A minibinder for methylated-DNA--protein-cysteine methyltransferase

The target is methylated-DNA--protein-cysteine methyltransferase.

Target sequence: MPSLKKAACDLATVVLATPIGHVTITGCEVGVHKICLTAAKTLPQQSTKIVEVHEEPSHWSASLKECSDWLKKYFENANTIKGLPLPPLHITEFKSDSFSSQVWTKLASDVPAGQTVTYGELAAMLDNPKGARAVGGAMRNNPTPLVVPCHRVLGSGGKLGGFMSDKGIVLKEWLLKHEGASY

Starting binder: MRFETVEEAYAFLKREYEKEGVKAPEQYITRAAARLVRLARENPEQAEQYLMFQLFVIKVYADNGGRHLGN

This is the structural model for those sequences.
């Protein structure tokens, strides 16, 4: 018995060269499905803030254009995104439980560039003060890092904790410094 | 098909913003409405998915005390 309810998305992928390494964006005409970060071996000095297309997509959708433009502005000056709308996200394609969706929403809403929260504080902001471990799970499963800013969530006492990969602590620290955050 | 015209989609989104106490730039709502109608004509299922994103945006800004997108 087939259970097809939707046409398959017409996906395309762009790879951007950025100050933090390659940023790979996959999306369709509805919105971005996934952002993957591949950290550079060495992170650049502050004077290198250029974002360029490293690999062109098979076709440009609105989601790829809007997300790429958003990232260019973010890397040029992290404070400029506070006044910009989010790039479109294909949120119905995100595999998540209800709590993870609430975490991503709250994080995107209440923790702008230059600010940080702890896992416990974010859990408390969602009226689930004992939910720090579940917040950590939501951070690991974030399909669109940078746009949903999981790098702004810290361990207790301001410890950086994990971010994406083995080299994620260095990347997380770079992003926070770029945003002017104190931790 | 929920929306046949940009005016219908705009009215719907504006009402949803108002329900949540969120003020958004008229240009943003108009662009979102136009995209909803374009998608609805081409692929109604994608229009519903994009509507879910627009409702997500409203929720993000409602949780932040009703601030404007884009000031």
């Amino acid at each position: 018995m087939p259970s097809l309810k939707k046409a398959a998305c017409d996906l395309a992928t762009v790879v951007l060269a950025t100050p933090i390494g390659h940023v790979t964006i996959t999306g369709c005409e509805v919105g971005v499905h996934k952002i993957c970060l591949t950290a550079a071996k060495t992170l650049p000095q502050q004077s290198t803030k250029i974002v360029e297309v490293h690999e062109e997509p098979s076709h440009w959708s609105a989601s790829l254009k809007e997300c790429s433009d958003w990232l260019k502005k973010y890397f040029e000056n992290a404070n400029t995104i506070k006044g910009l709308p989010l790039p479109p996200l294909h949120i119905t394609e995100f595999k998540s439980d209800s709590f993870s969706s609430q975490v991503w929403t709250k994080l995107a809403s209440d923790v702008p560039a230059g600010q940080t929260v702890t896992y416990g504080e974010l859990a408390a902001m969602l009226d689930n003060p004992k939910g720090a471990r579940a917040v950590g799970g939501a951070m690991r499963n974030n399909p669109t890092p940078l746009v949903v800013p999981c790098h702004r969530v810290l361990g207790s006492g301001g410890k950086l904790g994990g971010f994406m990969s083995d080299k994620g602590i260095v990347l997380k620290e770079w992003l926070l410094k770029h945003e002017g955050a104190s931790y | 098909m929920r929306f046949e015209t940009v005016e219908e989609a705009y009215a719907f989104l504006k009402r949803e913003y108002e329900k949540e106490g969120v003020k958004a730039p008229e240009q943003y709502i108009t662009r979102a409405a136009a995209r909803l109608v374009r998608l609805a004509r081409e692929n109604p299922e994608q229009a519903e998915q994009y509507l879910m994103f627009q409702l997500f945006v409203i929720k993000v800004y409602a949780d932040n005390g009703g601030r404007h997108l884009g000031n």

Every structure and binding outcome here comes from computation, not measurement.

Round 1 makes the mutation R38Y in the starting binder's second helix, where Arg38 only grazes the target's Glu29. The change is predicted to hurt binding and is dropped. The variant cannot be placed reliably on the target, so its contacts offer no explanation.

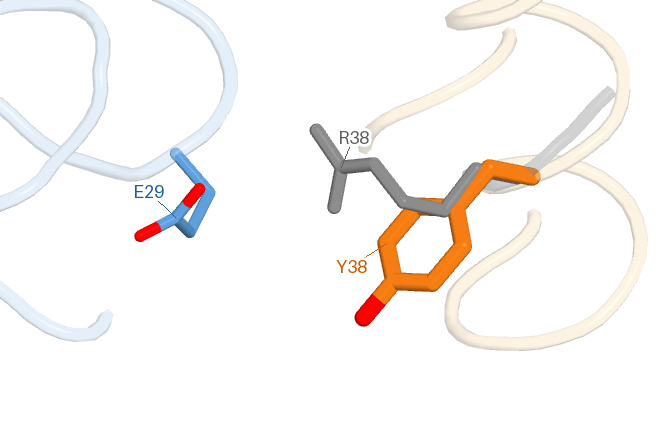
R38Y near target Glu29, overlaid on the earlier pose, with the old side chain gray, the new one orange and target residues blue. In every panel, a dashed line is a polar contact in that particular model; some don't hold up in repeat predictions, and the text doesn't count them.

Round 2 tries F53Y in the third helix, where Phe53 rests against target Pro87, Pro88 and Leu89. In this variant, the modelled interaction is weakened relative to the start. No dependable pose emerges, but tyrosine's added hydroxyl may be costly to bury against such nonpolar residues.

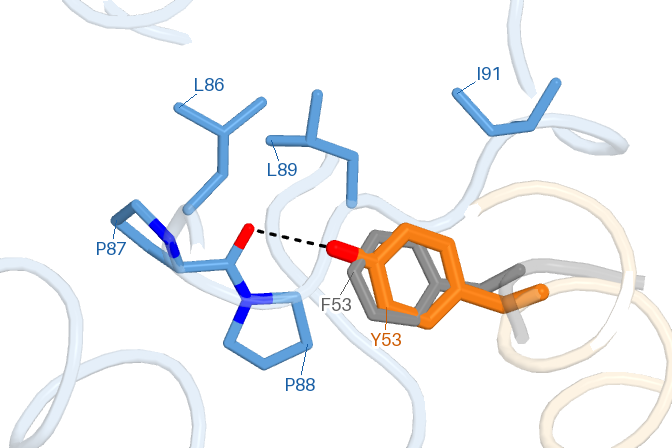
F53Y among target Leu86, Pro87, Pro88, Leu89 and Ile91.

Round 3 pairs F53Y with N64E, farther along the third helix, where Asn64 touches target Ser109. The variant is predicted to bind worse, so the start remains the best design so far. Its placement is uncertain, and F53Y alone could account for the loss.

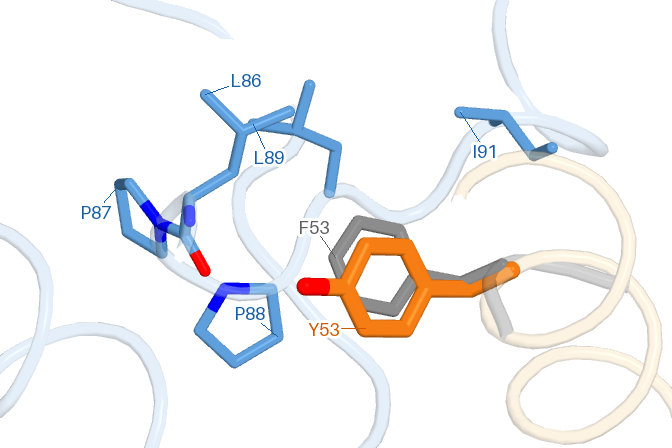
F53Y overlaid on the earlier pose, beside target Leu86 through Leu89 and Ile91.

Round 4 combines N43R, Q46A and V57Q. The binder's loop residue Asn43 brushes target Ala7; in the third helix, Gln46 lies against target Val30 and Val57 has no consistent partner. Introduce all three and what you get is a large improvement in predicted binding, making this the best design so far.

The binder shifts on the target. Arg43 skims target Ala7 through Cys9, Glu29 and Val30, while Ala46 just reaches Val30. Binder Gln57 and Tyr61 now meet target Pro85, and binder Phe56 and Val60 meet Leu86, as contacts with target Ile91, Thr92 and Ser109 are lost. A closer fit along this proline-rich loop may explain the gain, though no single mutation can take the credit.

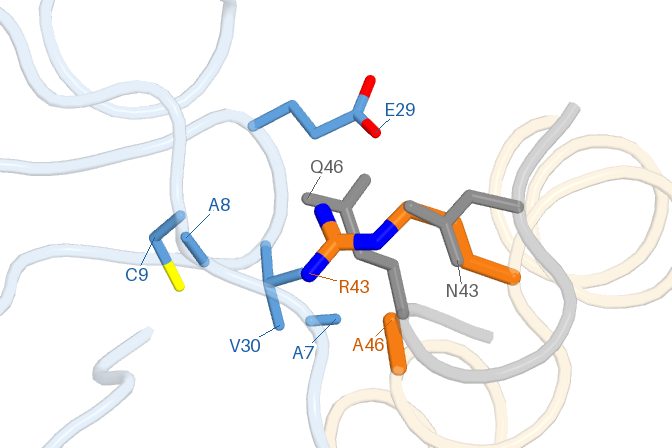
N43R and Q46A with target Ala7, Ala8, Cys9, Glu29 and Val30.

Round 5 adds L39F in the second helix, where Leu39 sits against target Glu29 and Val30. Predicted binding afterward is about the same, and leucine stays. The ring touches the same residues, suggesting that extra bulk adds little. Elsewhere, binder Asp63 gains contact with target Ser109, while binder Arg35 loses its hydrogen bond to the Glu29 backbone.

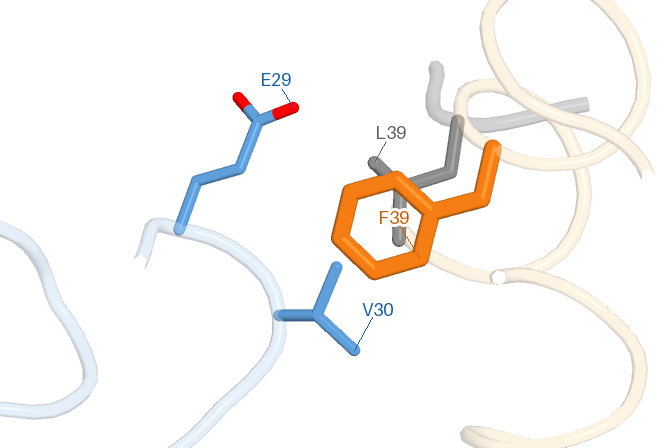
L39F beside target Glu29 and Val30.

Round 6 makes Y61S and D63H in the third helix. Tyr61 covers target Leu84 and Pro85, and Asp63 lies near another negative charge, target Asp110. Introduced into the best design so far, the pair produces essentially no net change in computed binding and is set aside. Ser61 loses the ring's contacts, while His63 hydrogen-bonds to Asp110 and binder Gln57 to the target's Leu86 backbone. The losses and gains may cancel.

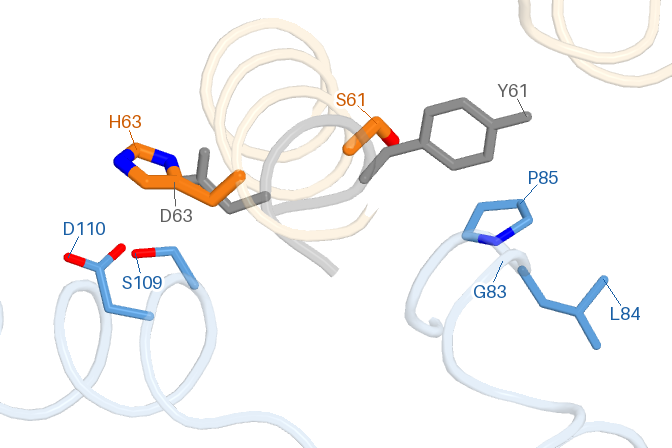
D63H and Y61S with target Gly83, Leu84, Pro85, Ser109 and Asp110.

Round 7 swaps aromatic residues through Y28F, Y50W and F53Y. Tyr28 in the second helix touches target Pro85, Tyr50 in the third touches target Val30, and Phe53 lies along target Leu86 through Leu89. These changes are predicted to hurt binding badly. There is no trustworthy pose to inspect; F53Y is a likely contributor, but the others may matter too.

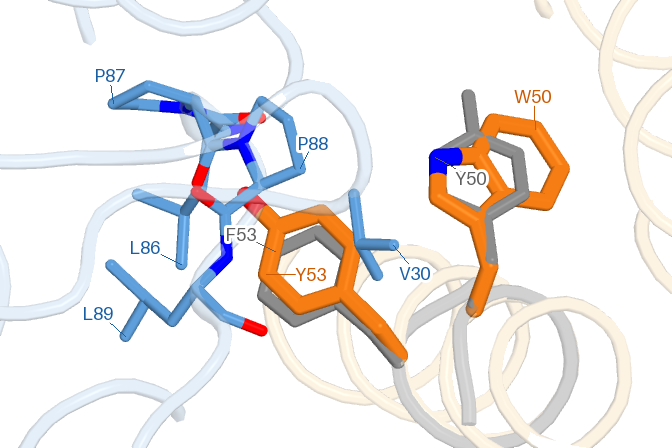
F53Y and Y50W overlaid on the earlier pose, with target Val30 and Leu86 through Leu89.

Round 8 joins F53Y to Q57R, replacing both that phenylalanine and the glutamine resting on target Pro85. In this variant, the predicted interaction is greatly weakened. The binder again has no reliable placement, and arginine's effect cannot be separated from tyrosine's.

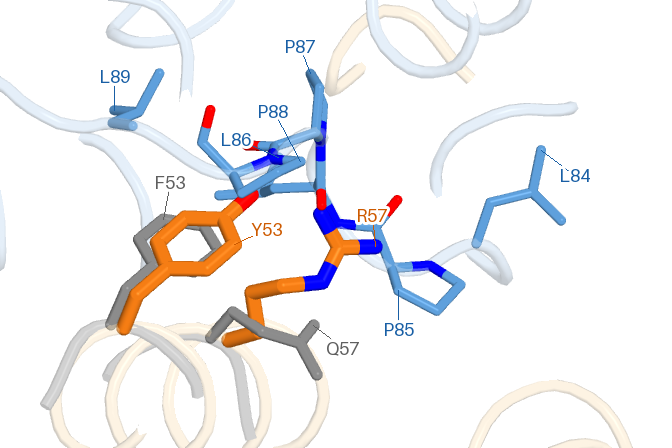
F53Y and Q57R overlaid on the earlier pose, along target Leu84 through Leu89.

Round 9 applies D63S to the round 4 design, replacing the aspartate near target Asp110. The variant is predicted to bind better and becomes the best design so far. The new serine touches target Ser109 and binder Gln57 reaches target Leu86, although binder Arg35 loses its hydrogen bond to the target's Glu29 backbone. Relief of charge repulsion is the likely benefit, one that Y61S may have masked in round 6.

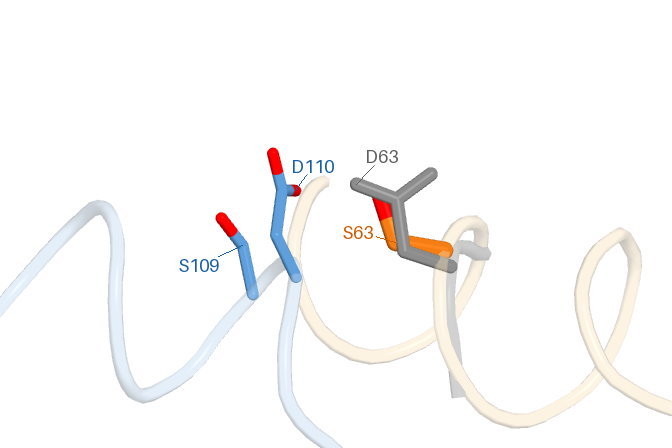
D63S beside target Ser109 and Asp110.

Round 10 makes S63K and L69N, replacing that serine next to target Ser109 and a loop leucine with no lasting target contact. Introduce the pair and what you get is an improvement in predicted binding, so both are carried forward. Lys63 forms a salt bridge with target Asp110, while Asn69 finds no regular partner. Pairing opposite charges is the plausible reason, though lysine is not tested alone.

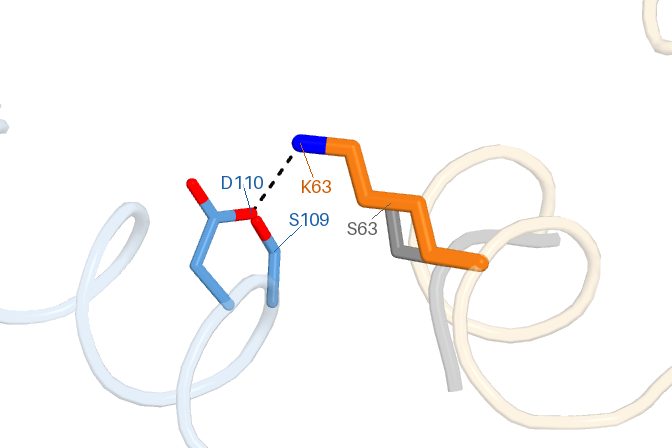
S63K beside target Ser109 and Asp110.

Round 11 combines Y28F, R38K and F56Y. Tyr28 touches target Pro85, Arg38 now forms a salt bridge with target Glu29, and Phe56 in the third helix leans on target Phe94 and Thr105. Modelled binding afterward is about the same, and none is kept. Lys38 loses the bridge, but Phe28 adds contact with target Leu84 and Tyr56 hydrogen-bonds to the Thr105 backbone, perhaps an even trade.

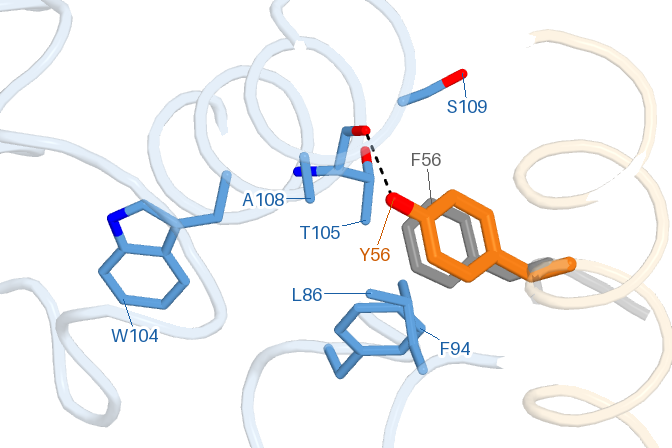
F56Y among target Leu86, Phe94, Trp104, Thr105, Ala108 and Ser109.

Round 12 tries L39R and V60L. Leu39 contacts target Glu29 and Val30, while Val60 in the third helix nestles against target Leu86 and Ser109. Introduced into the best design so far, the mutations produce a large loss in predicted binding. Without a credible pose, the cause is a guess: arginine may cover Val30 poorly, or leucine may crowd the space valine fills.

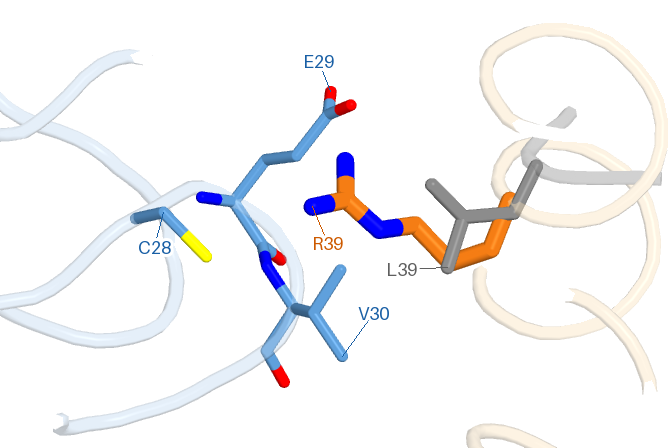
L39R overlaid on the earlier pose, near target Cys28, Glu29 and Val30.

Round 13 brings together A11E, F53Y and N64E. Ala11 in the first helix has no stable target contact, Phe53 meets target Pro87 through Leu89 and Phe94, and Asn64 now touches target Lys82. The combination is predicted to hurt binding severely. Tyr53 hydrogen-bonds to the Pro87 backbone but loses Phe94, Glu64 makes only glancing contacts, and Glu11 stays unengaged. A new hydrogen bond apparently need not make up for lost packing.

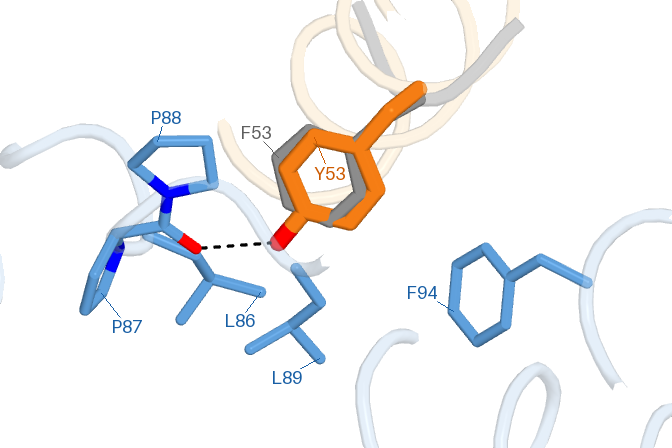
F53Y with target Leu86 through Leu89 and Phe94.

Round 14 makes F53M and F56Y, altering both binder rings that touch target Phe94. In this variant, the computed interaction is greatly weakened. Met53 keeps target Leu89 and Phe94 but loses Pro87 and Pro88, while Tyr56 retains the old ring's partners. Since F56Y appears tolerated in round 11, suspicion falls on methionine, which has no flat face to lay against prolines.

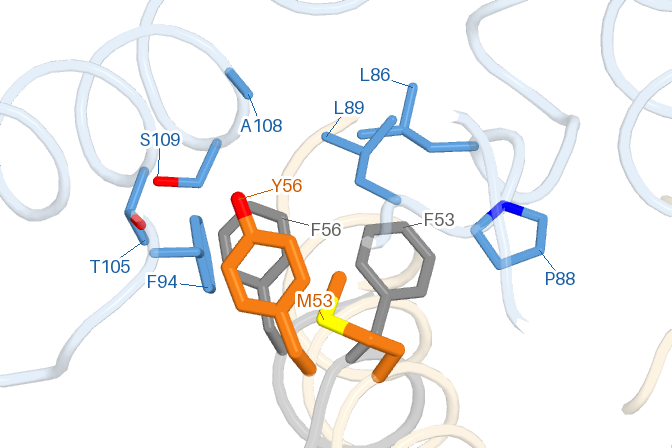
F53M and F56Y with target residues including Pro88, Leu89, Phe94 and Thr105.

Round 15 tests R35W, Q57F and G70H. Arg35 in the second helix hydrogen-bonds to the target's Ser63 and forms a salt bridge with its Glu66. Gln57 touches target Pro85 and Leu86, and the binder's loop residue Gly70 has no settled contact. The variant is predicted to bind far worse.

The pose moves, putting Trp35 against target Ala7 through Cys9, Val30 and His90, and Phe57 along target Leu86 through Leu89; His70 remains unengaged. Binder Arg31 takes over the Glu66 bridge, but binder Arg38, Leu39 and Gln49 lose interactions with target Glu29, Val30 and His90, respectively. The bulky rings may force a poorer overall fit.

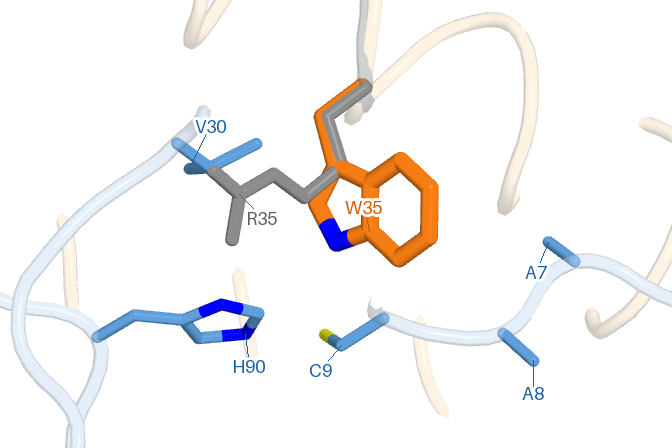
R35W with the old binder overlaid on the new pose, near target Ala7, Ala8, Cys9, Val30 and His90.

Round 16 places P25W in a binder loop, where Pro25 lightly brushes target Pro85. Introduce it and what you get is no real shift in predicted binding, so proline stays. Trp25 settles on target Leu84 and Pro85 while binder Tyr61 loses both, suggesting that one ring simply displaces another.

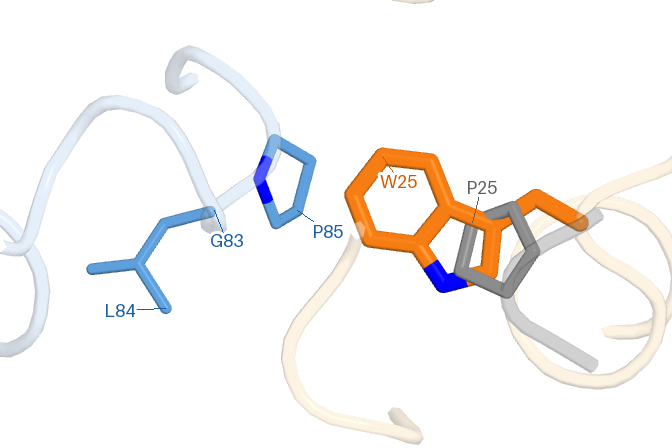
P25W beside target Gly83, Leu84 and Pro85.

The best design overall comes from round 10 and is predicted to bind far better than the start, with a confidently modelled interface. Relative to the start, it carries N43R, Q46A, V57Q, D63K and L69N.

Final binder: MRFETVEEAYAFLKREYEKEGVKAPEQYITRAAARLVRLARERPEAAEQYLMFQLFQIKVYAKNGGRHNGN

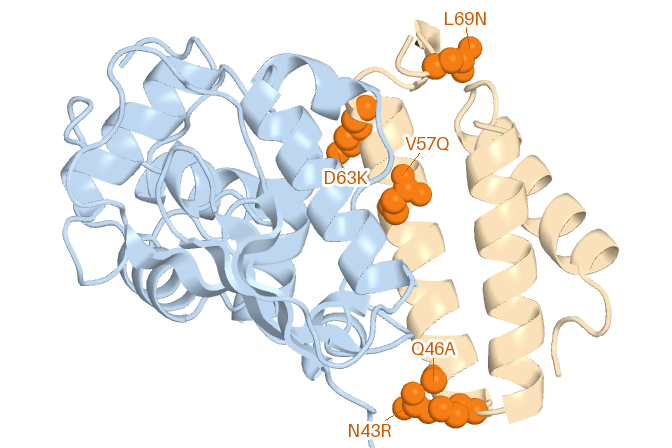
The final complex, with the target pale blue, the binder pale orange and side chains that differ from the start as orange spheres.

The predictions favor a binder whose third helix follows the target's loop from Gly83 to Leu89. At its center is binder Phe53, a nonpolar ring against target Pro87, Pro88, Leu89 and Phe94. Around it, the favored binder has an aromatic at 56, glutamine at 57, a compact valine at 60 and tyrosine at 61. Binder Leu39 and Tyr50 give target Val30 hydrophobic cover, with phenylalanine also tolerated at 39.

At the edges, the predictions favor complementary charges: binder Lys63 with target Asp110, Arg35 with target Glu66, and Arg38 with target Glu29. Binder Arg43 and Gln49 add hydrogen bonds to the target's Ala7 backbone and His90. The predictions argue against an acid at binder position 63 and tyrosine at 38 or 53. On the less direct evidence of combined mutations, they also discourage methionine at 53, L39R with V60L, and large aromatics at 35 and 57 together.